Interviewer: What chemical problem does this site pose for a binder?

Designer: The target is an HTH cro/C1-type domain-containing protein from Capnocytophaga, and its site is mixed. Arginines and lysines sit among isoleucine, phenylalanine, valine and tyrosine side chains, so a binder has to answer positive charge and cover greasy surface at once. Everything here is computed, not measured: each effect comes from comparing the interface scores a structure prediction model gives. Whether any design really binds is unknown.

Interviewer: These are the two starting chains, the second a 79-residue minibinder built mostly of helices.

Target sequence: MISRIYLTFAIRNETKKKQSSEIKIKAKRKMRVVKIKNEVLEKLKEDERAIAHLFLKTNVPITTLKRWITANDEKLTMYGVLLAISEITQTEITEIVEIEES

Starting binder: SNEDLYVALAIYLMEQFIFGLKNDPGIDPKELLAQYKEVEKIAEKMSDESFEEFVDEMQDYVDENTLKKIKELIEKYGQ

Here is the predicted structure of the unmutated complex.
């Protein structure tokens, strides 16, 4: 049990009655949408080997992948697709995405 | 900012992880664990304030049953 995330939630669950009155007003309800960087999409659009690799890794039909890439579809940010892009580009997932400007 | 990206991405991936954990019995548990570990790797990049924001946002989605499933996943496949 070496997960910081797990331990934090476990501690909070064990102490949830600790403060039903503890009000921590957070502004974390900002609408922040994550999407693939456009430069990454353009490279994928032009690289049939990358698209074939995505198909092999994700089992998503190539025509569907091309449609998602053209539209910058939210499904491109599903973990399996992000992982495949990360492997193809040899770049961490945090470096292939950005917050959508709004 | 990098902190905003880390929090947003971690929340997004954690939501996907929880959905798969609860609703997709066919998902490969090793892949599900890998997704969870990616969230942890991103969380390691966060400041303490950002990590607290991430946990606060996810608190309502991680009930005791979900925690039990996460623990079982880590114990069974985390080697």
């Amino acid at each position: 049990m070496i997960s910081r995330i797990y331990l934090t939630f476990a501690i909070r669950n064990e102490t949830k009655k600790k403060q039903s009155s503890e009000i921590k007003i957070k502004a974390k309800r900002k609408m922040r949408v994550v999407k693939i960087k456009n430069e990454v999409l353009e490279k994928l659009k032009e690289d049939e080997r990358a698209i074939a690799h995505l198909f092999l890794k994700t089992n998503v039909p190539i025509t569907t992948l091309k449609r998602w890439i053209t539209a910058n579809d939210e499904k491109l940010t599903m973990y399996g697709v992000l992982l495949a892009i990360s492997e193809i580009t040899q770049t961490e997932i945090t470096e292939i995405v950005e917050i959508e400007e709004s | 900012s990098n902190e905003d990206l880390y929090v947003a991405l971690a929340i997004y991936l954690m939501e996907q992880f929880i959905f798969g954990l609860k609703n997709d019995p066919g998902i490969d548990p090793k892949e599900l664990l890998a997704q969870y570990k990616e969230v942890e790797k991103i969380a390691e990049k966060m400041s303490d304030e950002s990590f607290e924001e991430f946990v606060d946002e996810m608190q309502d989605y991680v009930d005791e049953n979900t925690l039990k499933k996460i623990k079982e996943l880590i114990e069974k496949y985390g080697q």

Interviewer: The first design changes Leu9 to Ile in helix 1, Glu57 to Tyr in helix 3 and Glu64 to Asp in helix 4. How does it fare?

Designer: Predicted affinity is much lower, so the starting binder stays the working design. Ile9 still covers the target's Thr94 and Val97, and Asp64 even gains a hydrogen bond to Asn13 and a salt bridge with Lys17. Glu57 lies against Lys28, while Tyr57 only grazes Arg29 and Met31. Losing a negative charge there may hurt, but the three changes can't be separated.

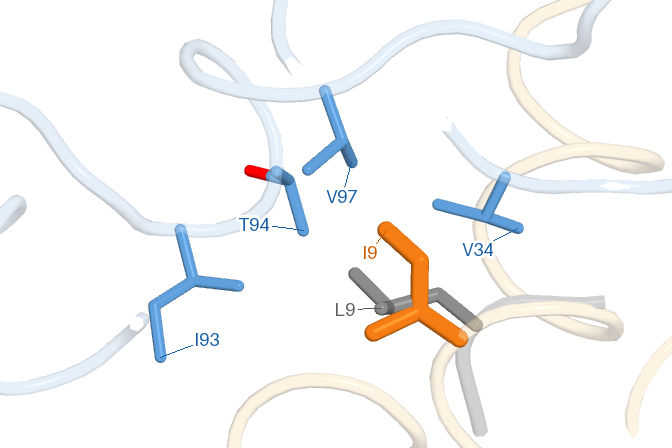
Leu9 to Ile, with the old side chain gray, the new one orange and target residues including Thr94 and Val97 blue. In every panel, a dashed line is a polar contact in that particular model; the description keeps to bonds found in a majority of the models.

Interviewer: What about Lys71 to Arg, in helix 4?

Designer: Predicted binding is unchanged, and the change is not kept. Lys71 rests on the target's Tyr6, and so does Arg71. Both are long and positively charged, which probably explains the tie.

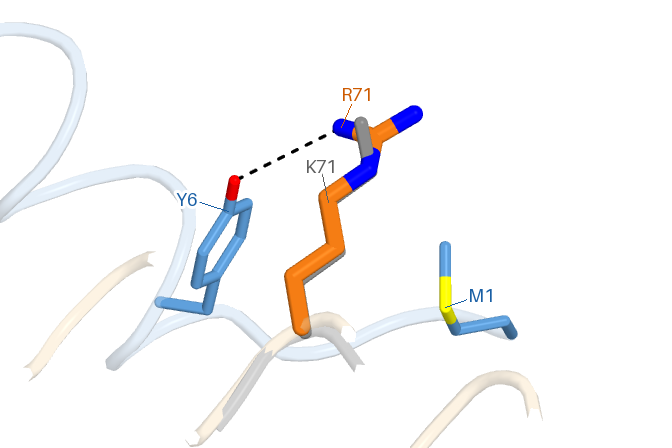
Lys71 to Arg, with the target's Met1 and Tyr6.

Interviewer: Now Asp4 to Glu in helix 1, with Glu38 to Lys and Glu40 to Ala in helix 2.

Designer: Predicted affinity falls a long way, and the working design stands. In it, Asp4 forms a salt bridge with the target's Arg32, Glu38 lies against Tyr79 and Ile93, and Glu40 hydrogen-bonds to Ser3 and touches Ile5. With the changes, the model finds no placement it trusts, so there are no new contacts to read. Two of the three remove a negative charge, a plausible cost beside so basic a target.

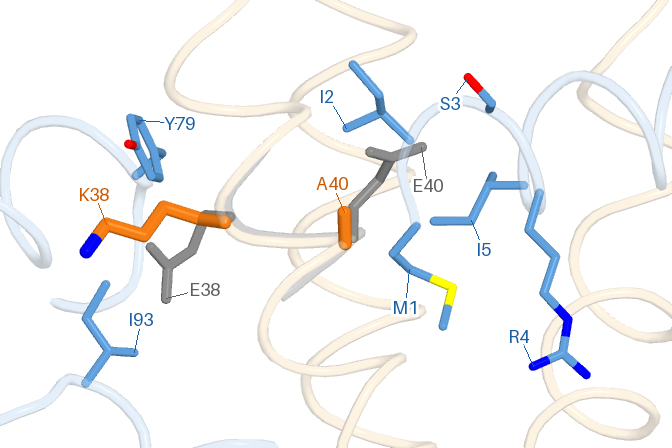
Glu40 to Ala and Glu38 to Lys, with target residues including Ser3, Ile5, Tyr79 and Ile93.

Interviewer: Ala34 to Ser, in helix 2?

Designer: Here predicted affinity is higher, and Ser34 joins the working design. Ala34 hardly meets the target's Tyr79. Ser34 sits against it and hydrogen-bonds to it through both side chain and backbone. The likely reason is that serine adds a polar group while staying small.

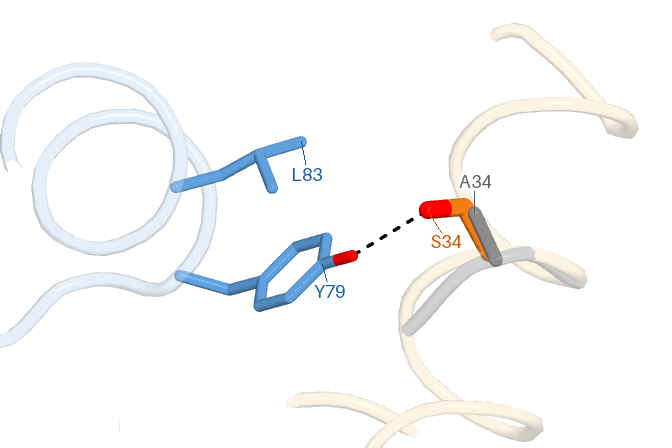
Ala34 to Ser, with the target's Tyr79 and Leu83.

Interviewer: Gln59 to Glu, in helix 3?

Designer: Predicted binding is unchanged, so Gln59 stays. It hydrogen-bonds to the target's Arg12. Glu59 makes salt bridges with Arg12 and Lys26, lies against Phe9 and Lys16, and adds a backbone hydrogen bond to Lys16. Those contacts suit a negative side chain, yet they bring no predicted gain, and nothing in them says why.

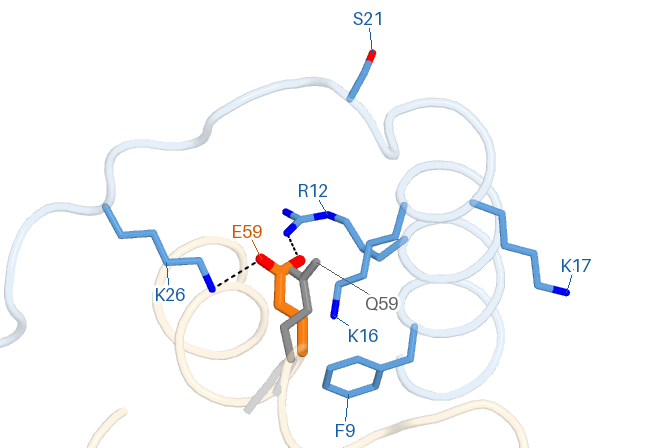
Gln59 to Glu, with target residues including Phe9, Arg12, Lys16 and Lys26.

Interviewer: Next, Ile11 to Leu in helix 1, Tyr36 to Met in helix 2 and Glu49 to Gln in helix 3.

Designer: Predicted affinity is far lower, and the working design is kept. Its Tyr36 hydrogen-bonds to the target's Ser3 and to the backbone of Tyr6, and covers Ile5. Ile11 only skims Arg29, and Glu49 has no lasting contact. The model gives the new version no dependable position. Methionine can't replace tyrosine's hydroxyl, which may matter, though the changes came together.

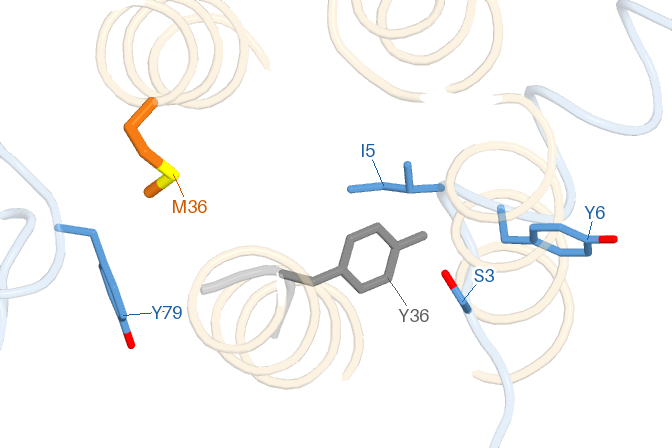
Tyr36 to Met, laid onto the earlier design's pose, with the target's Ser3, Ile5, Tyr6 and Tyr79.

Interviewer: Val55 to Leu and Asp60 to Glu in helix 3, with Leu67 to Trp in helix 4?

Designer: Predicted binding comes out unchanged, and none of the three is kept. Leu55 holds the target's Thr8 and Phe9 but drops Arg12. Glu60 loses Asp60's salt bridge with Lys26. Trp67 still covers Tyr6, Phe9 and Ala10, though no longer Asn13. The greasy contacts largely survive, which may be why the total holds.

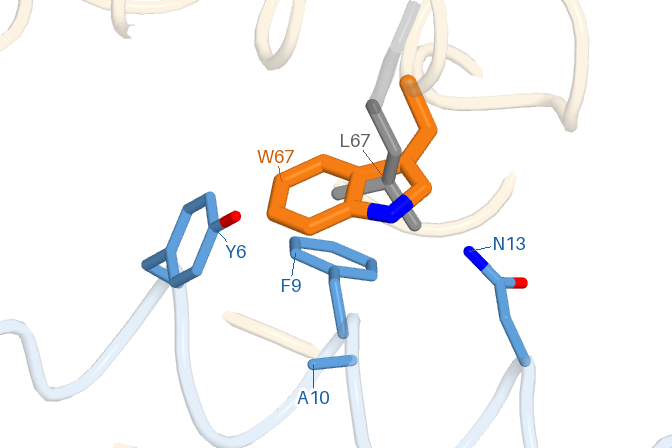
Leu67 to Trp, with the target's Tyr6, Phe9, Ala10 and Asn13.

Interviewer: Ser34 to Ile in helix 2, with Glu49 to Gln and Glu52 to Lys in helix 3.

Designer: Predicted affinity drops sharply, so the working design is untouched. Ile34 keeps the backbone hydrogen bond to the target's Tyr79 but loses the side chain's. Glu52 has a salt bridge with Arg12, whereas Lys52 sets positive charge near positive charge. Repulsion there is a likely contributor, but its share can't be isolated. Gln49, like Glu49, has no steady contact.

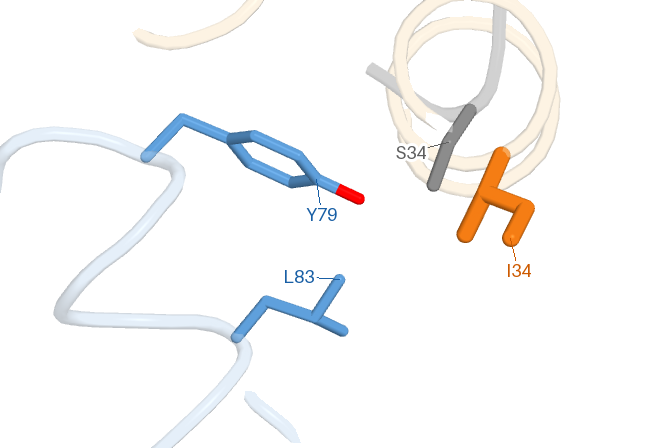
Ser34 to Ile, with the target's Tyr79 and Leu83.

Interviewer: Asn2 to Arg, near the start of helix 1?

Designer: Predicted binding is much reduced, and Asn2 remains. It has no steady contact with the target, and the model offers no trustworthy pose for Arg2, so contacts don't explain the result. One possibility is that another positive charge is unwelcome beside a target rich in arginine and lysine.

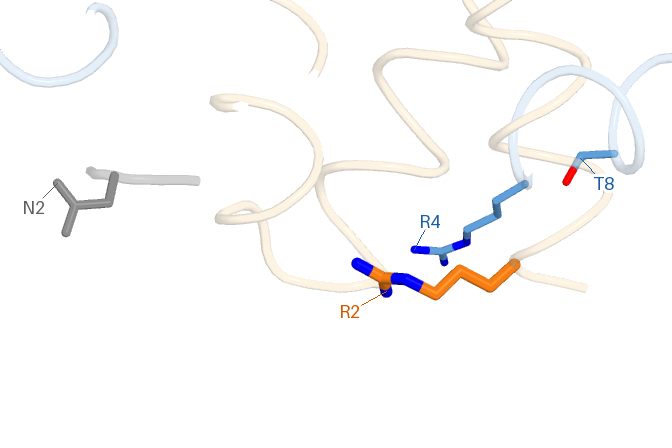
Asn2 to Arg, laid onto the earlier design's pose, with the target's Arg4 and Thr8.

Interviewer: Lys71 to Tyr, in helix 4?

Designer: Predicted affinity is unchanged and Lys71 stays. Like lysine, Tyr71 rests on the target's Tyr6. This spot seems to accept a large side chain with or without charge.

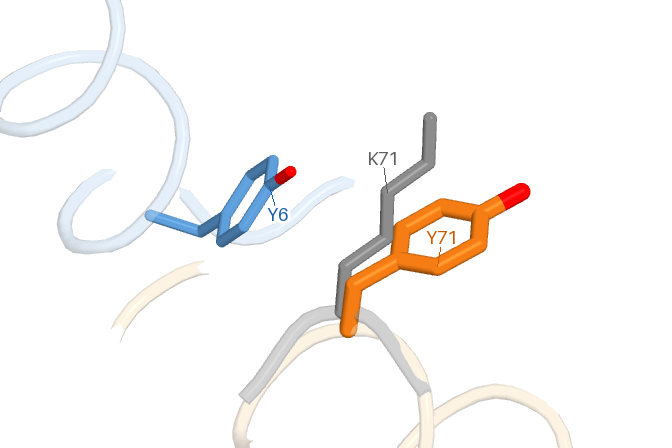
Lys71 to Tyr, with the target's Tyr6.

Interviewer: Ile70 to Phe, one position earlier?

Designer: Predicted affinity is lower, so Ile70 is retained. Both side chains lie against the target's Tyr6. Elsewhere, Tyr36 and Glu40 give up their hydrogen bonds to Ser3 for ones to the target's backbone, and Asp48 loses its salt bridge with Arg4. Phenylalanine's extra bulk may disturb the fit.

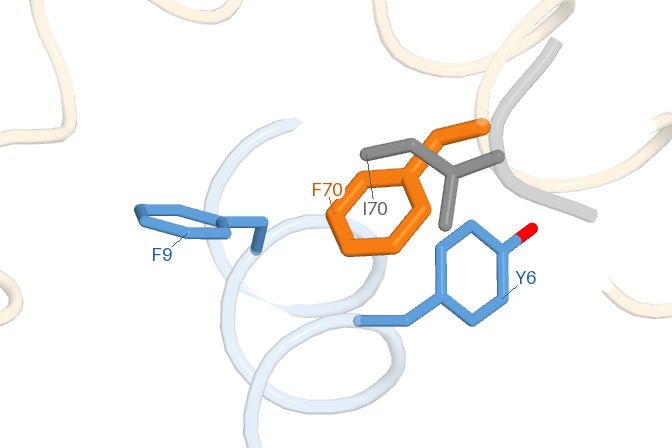
Ile70 to Phe, with the target's Tyr6 and Phe9.

Interviewer: Gly78 to Val, in the loop at the binder's tail?

Designer: Predicted binding is unchanged, and Gly78 stays. Glycine only brushes the target's Met1, while Val78 rests against it. That extra greasy contact seems to count for little.

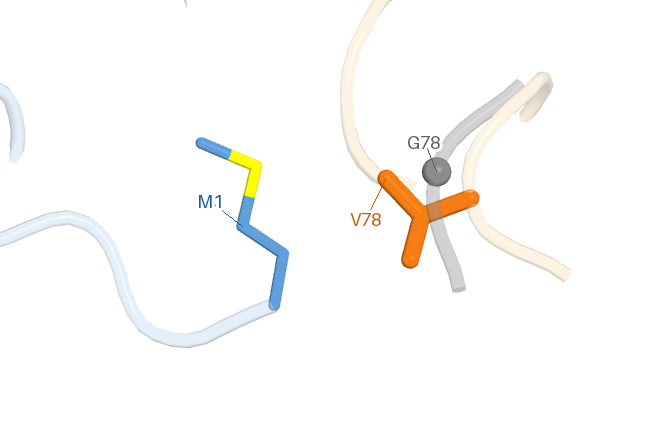
Gly78 to Val, with the target's Met1.

Interviewer: Leu33 to Phe, in helix 2?

Designer: No change in predicted affinity, so the working design keeps Leu33. Leucine has no steady contact there. Phe33 reaches the target's Met1, as do Tyr36 and Glu40 in this version. Again, added contact with Met1 brings no predicted benefit.

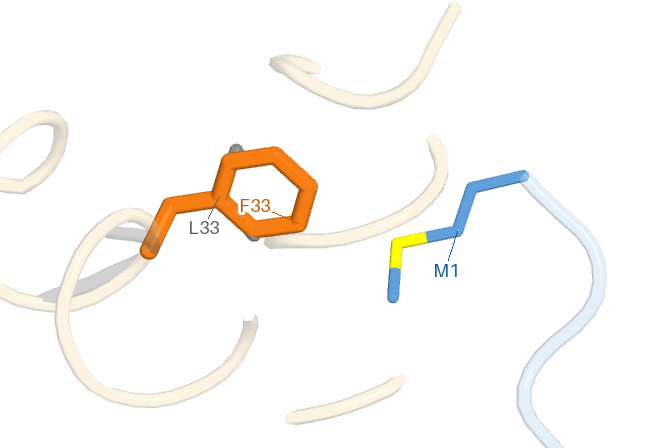
Leu33 to Phe, with the target's Met1.

Interviewer: Tyr12 to Phe and Met14 to Ile in helix 1, with Ser34 to Gln in helix 2.

Designer: Predicted binding is reduced, and all three are dropped. Phe12 still covers the target's Thr77 but lacks Tyr12's hydrogen bond to it. Gln34 merely skims Tyr79, losing both of Ser34's hydrogen bonds. Ile14, like Met14, has only slight contact. Lost polar contacts fit the decline, though no single change can be blamed.

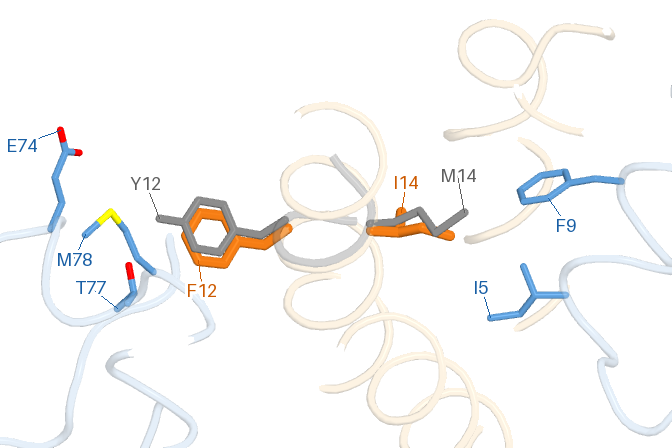
Tyr12 to Phe and Met14 to Ile, with target residues including Ile5, Phe9 and Thr77.

Interviewer: Leu33 to Phe and Lys37 to His in helix 2, with Glu57 to Arg in helix 3?

Designer: Predicted affinity is far lower, and the working design stands. There, Lys37 lies against the target's Met1, and Glu57 pairs with Arg29 in a salt bridge. The new version has no reliable pose. Arg57 would put like charge where Glu57 meets Arg29, a probable penalty. Phe33 alone made no difference, so suspicion falls on the other two or on the combination.

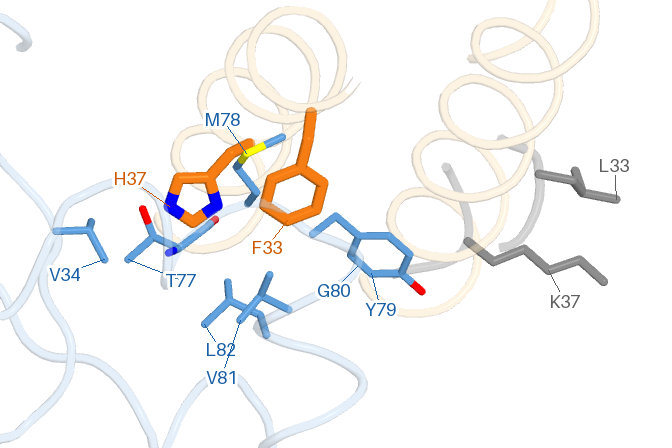
Leu33 to Phe and Lys37 to His, laid onto the earlier design's pose, with target residues including Met78 and Tyr79.

Interviewer: Leu9 to Trp in helix 1, Phe51 to Asn in helix 3 and Val62 to Ser in the loop before helix 4.

Designer: Predicted binding is greatly reduced, so nothing carries forward. In the working design, Leu9 covers the target's Thr94 and Val97, Phe51 covers Arg4, Ile5 and Thr8, and Val62 covers Phe9 while its backbone hydrogen-bonds to Asn13. The model can't place the new version with confidence. Asn51 and Ser62 are smaller and more polar, so lost greasy cover is a reasonable suspect.

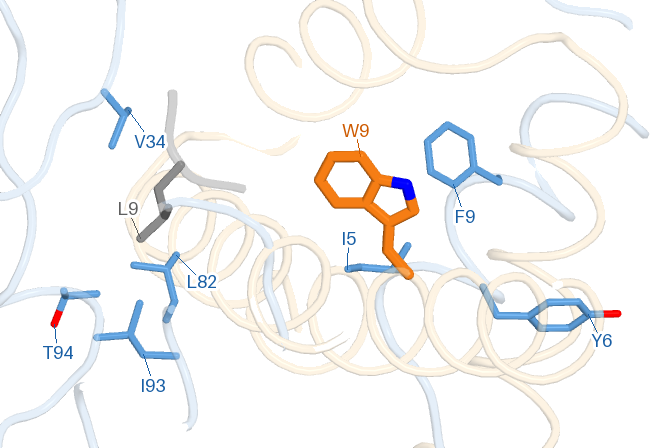
Leu9 to Trp, laid onto the earlier design's pose, with target residues including Phe9, Ile93 and Thr94.

Interviewer: Phe51 to Tyr and Val55 to Ala in helix 3, with Ile74 to Leu in helix 4?

Designer: Predicted affinity rises, and all three changes enter the working design. Tyr51 keeps the target's Arg4 and Thr8 and gains a hydrogen bond to Thr8, though it gives up Ile5. Ala55 keeps Phe9 and Arg12 but not Thr8. Leu74 has only slight contact, with Ser3 and Tyr6, and Asp48 loses its salt bridge with Arg4. The new hydrogen bond may help, but the gain belongs to the set.

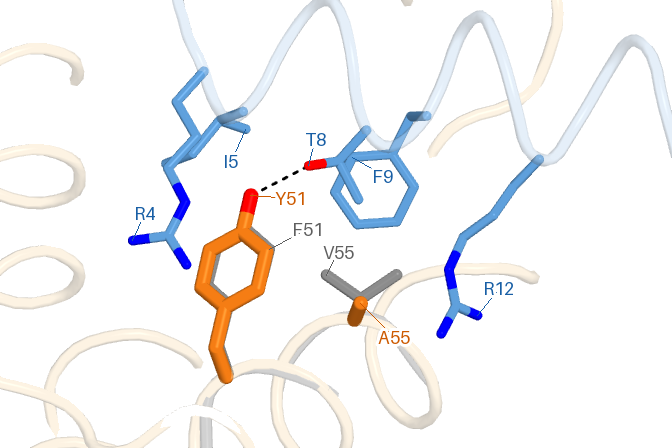
Phe51 to Tyr and Val55 to Ala, with the target's Arg4, Ile5, Thr8, Phe9 and Arg12.

Interviewer: Ser34 to Asn and Val39 to Ile in helix 2, with Glu53 to Asp in helix 3.

Designer: Much lower predicted affinity, so the working design holds. Asn34 keeps only the backbone hydrogen bond to the target's Tyr79. Ile39 still covers Ile5, as Val39 does. Asp53 loses Glu53's salt bridge with Arg32, perhaps because its side chain is shorter. Salt bridges from Lys41 to Glu92 and from Glu57 to Arg29 vanish too.

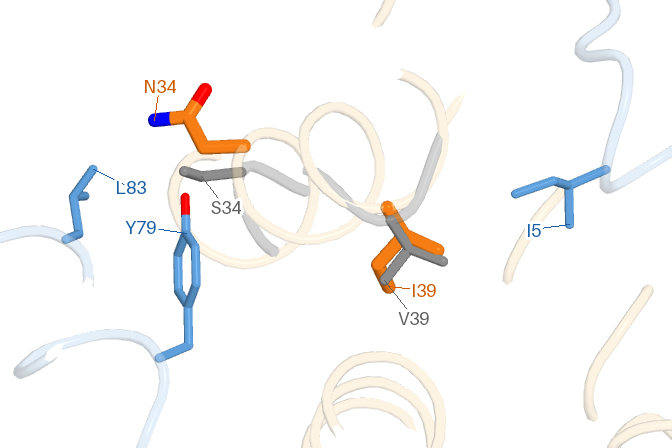
Ser34 to Asn and Val39 to Ile, with the target's Ile5, Tyr79 and Leu83.

Interviewer: Tyr36 to Trp in helix 2, with Glu53 and Glu57 both to Trp in helix 3?

Designer: Predicted affinity is lower, and the working design is unchanged. Trp36 still hydrogen-bonds to the target's Ser3 and covers Ile5 and Tyr6, but loses the hydrogen bond to Tyr6's backbone. Trp53 and Trp57 make no steady contact, where the glutamates pair with Arg32 and Arg29. Losing two negative charges probably weighs in, though the changes aren't separated.

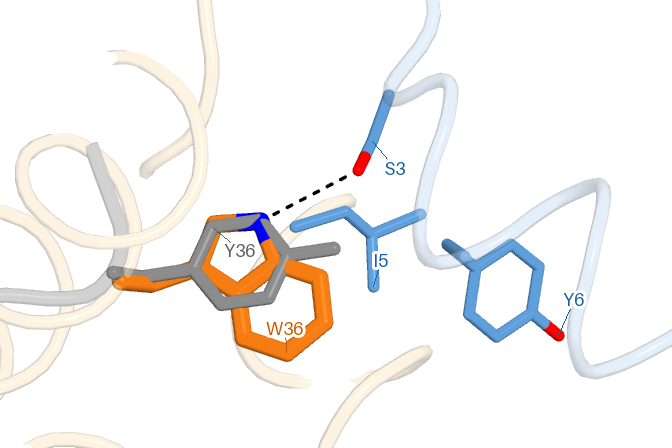
Tyr36 to Trp, with the target's Ser3, Ile5 and Tyr6.

Interviewer: Which design ends up best?

Designer: The one carrying Ser34, Tyr51, Ala55 and Leu74. Its predicted affinity is much higher than the starting binder's, and its modelled interface is confident.

Final design: SNEDLYVALAIYLMEQFIFGLKNDPGIDPKELLSQYKEVEKIAEKMSDESYEEFADEMQDYVDENTLKKIKELLEKYGQ

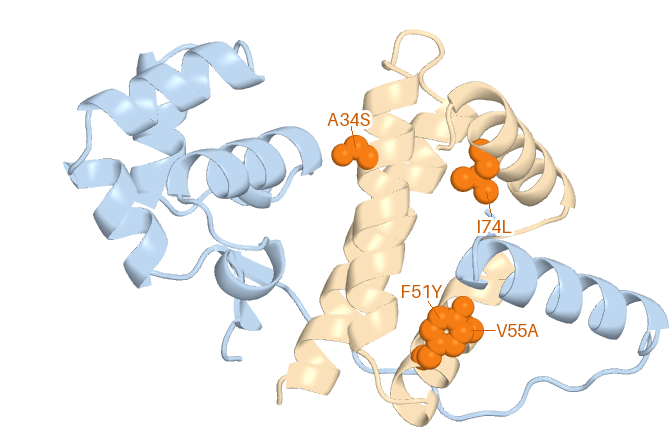
The whole final complex, target pale blue and binder pale orange, with the side chains that differ from the start as orange spheres.

Interviewer: So what does this target want from a binder?

Designer: The predictions favor a small polar side chain at 34, facing the target's Tyr79. Serine beats alanine on its own, while isoleucine, glutamine and asparagine appear only in weaker combinations. Position 51 seems to want an aromatic ring, with tyrosine in the best set, and alanine is accepted at 55. Tyr36 looks worth keeping for its mix of ring and hydrogen bonds.

Around the arginines, negative charge is the safer choice: Asp4, Glu52, Glu53 and Glu57 all form salt bridges, and every design that alters one of them scores lower, always alongside other changes. Leu9 and Ile70 supply greasy cover. Swapping Ile70 for phenylalanine costs predicted affinity by itself, while Leu9 has been changed only in company.

Interviewer: And what should a designer avoid?

Designer: Adding positive charge facing this basic surface, as Arg2 does alone and Lys52 and Arg57 do in combinations. Position 71 is different, since lysine, arginine and tyrosine score alike there. Contacts with Met1 are also a poor goal: Phe33 and Val78 each gain one with no predicted benefit. More contact isn't automatically better; the predictions reward keeping the charge pairs and hydrogen bonds already in place.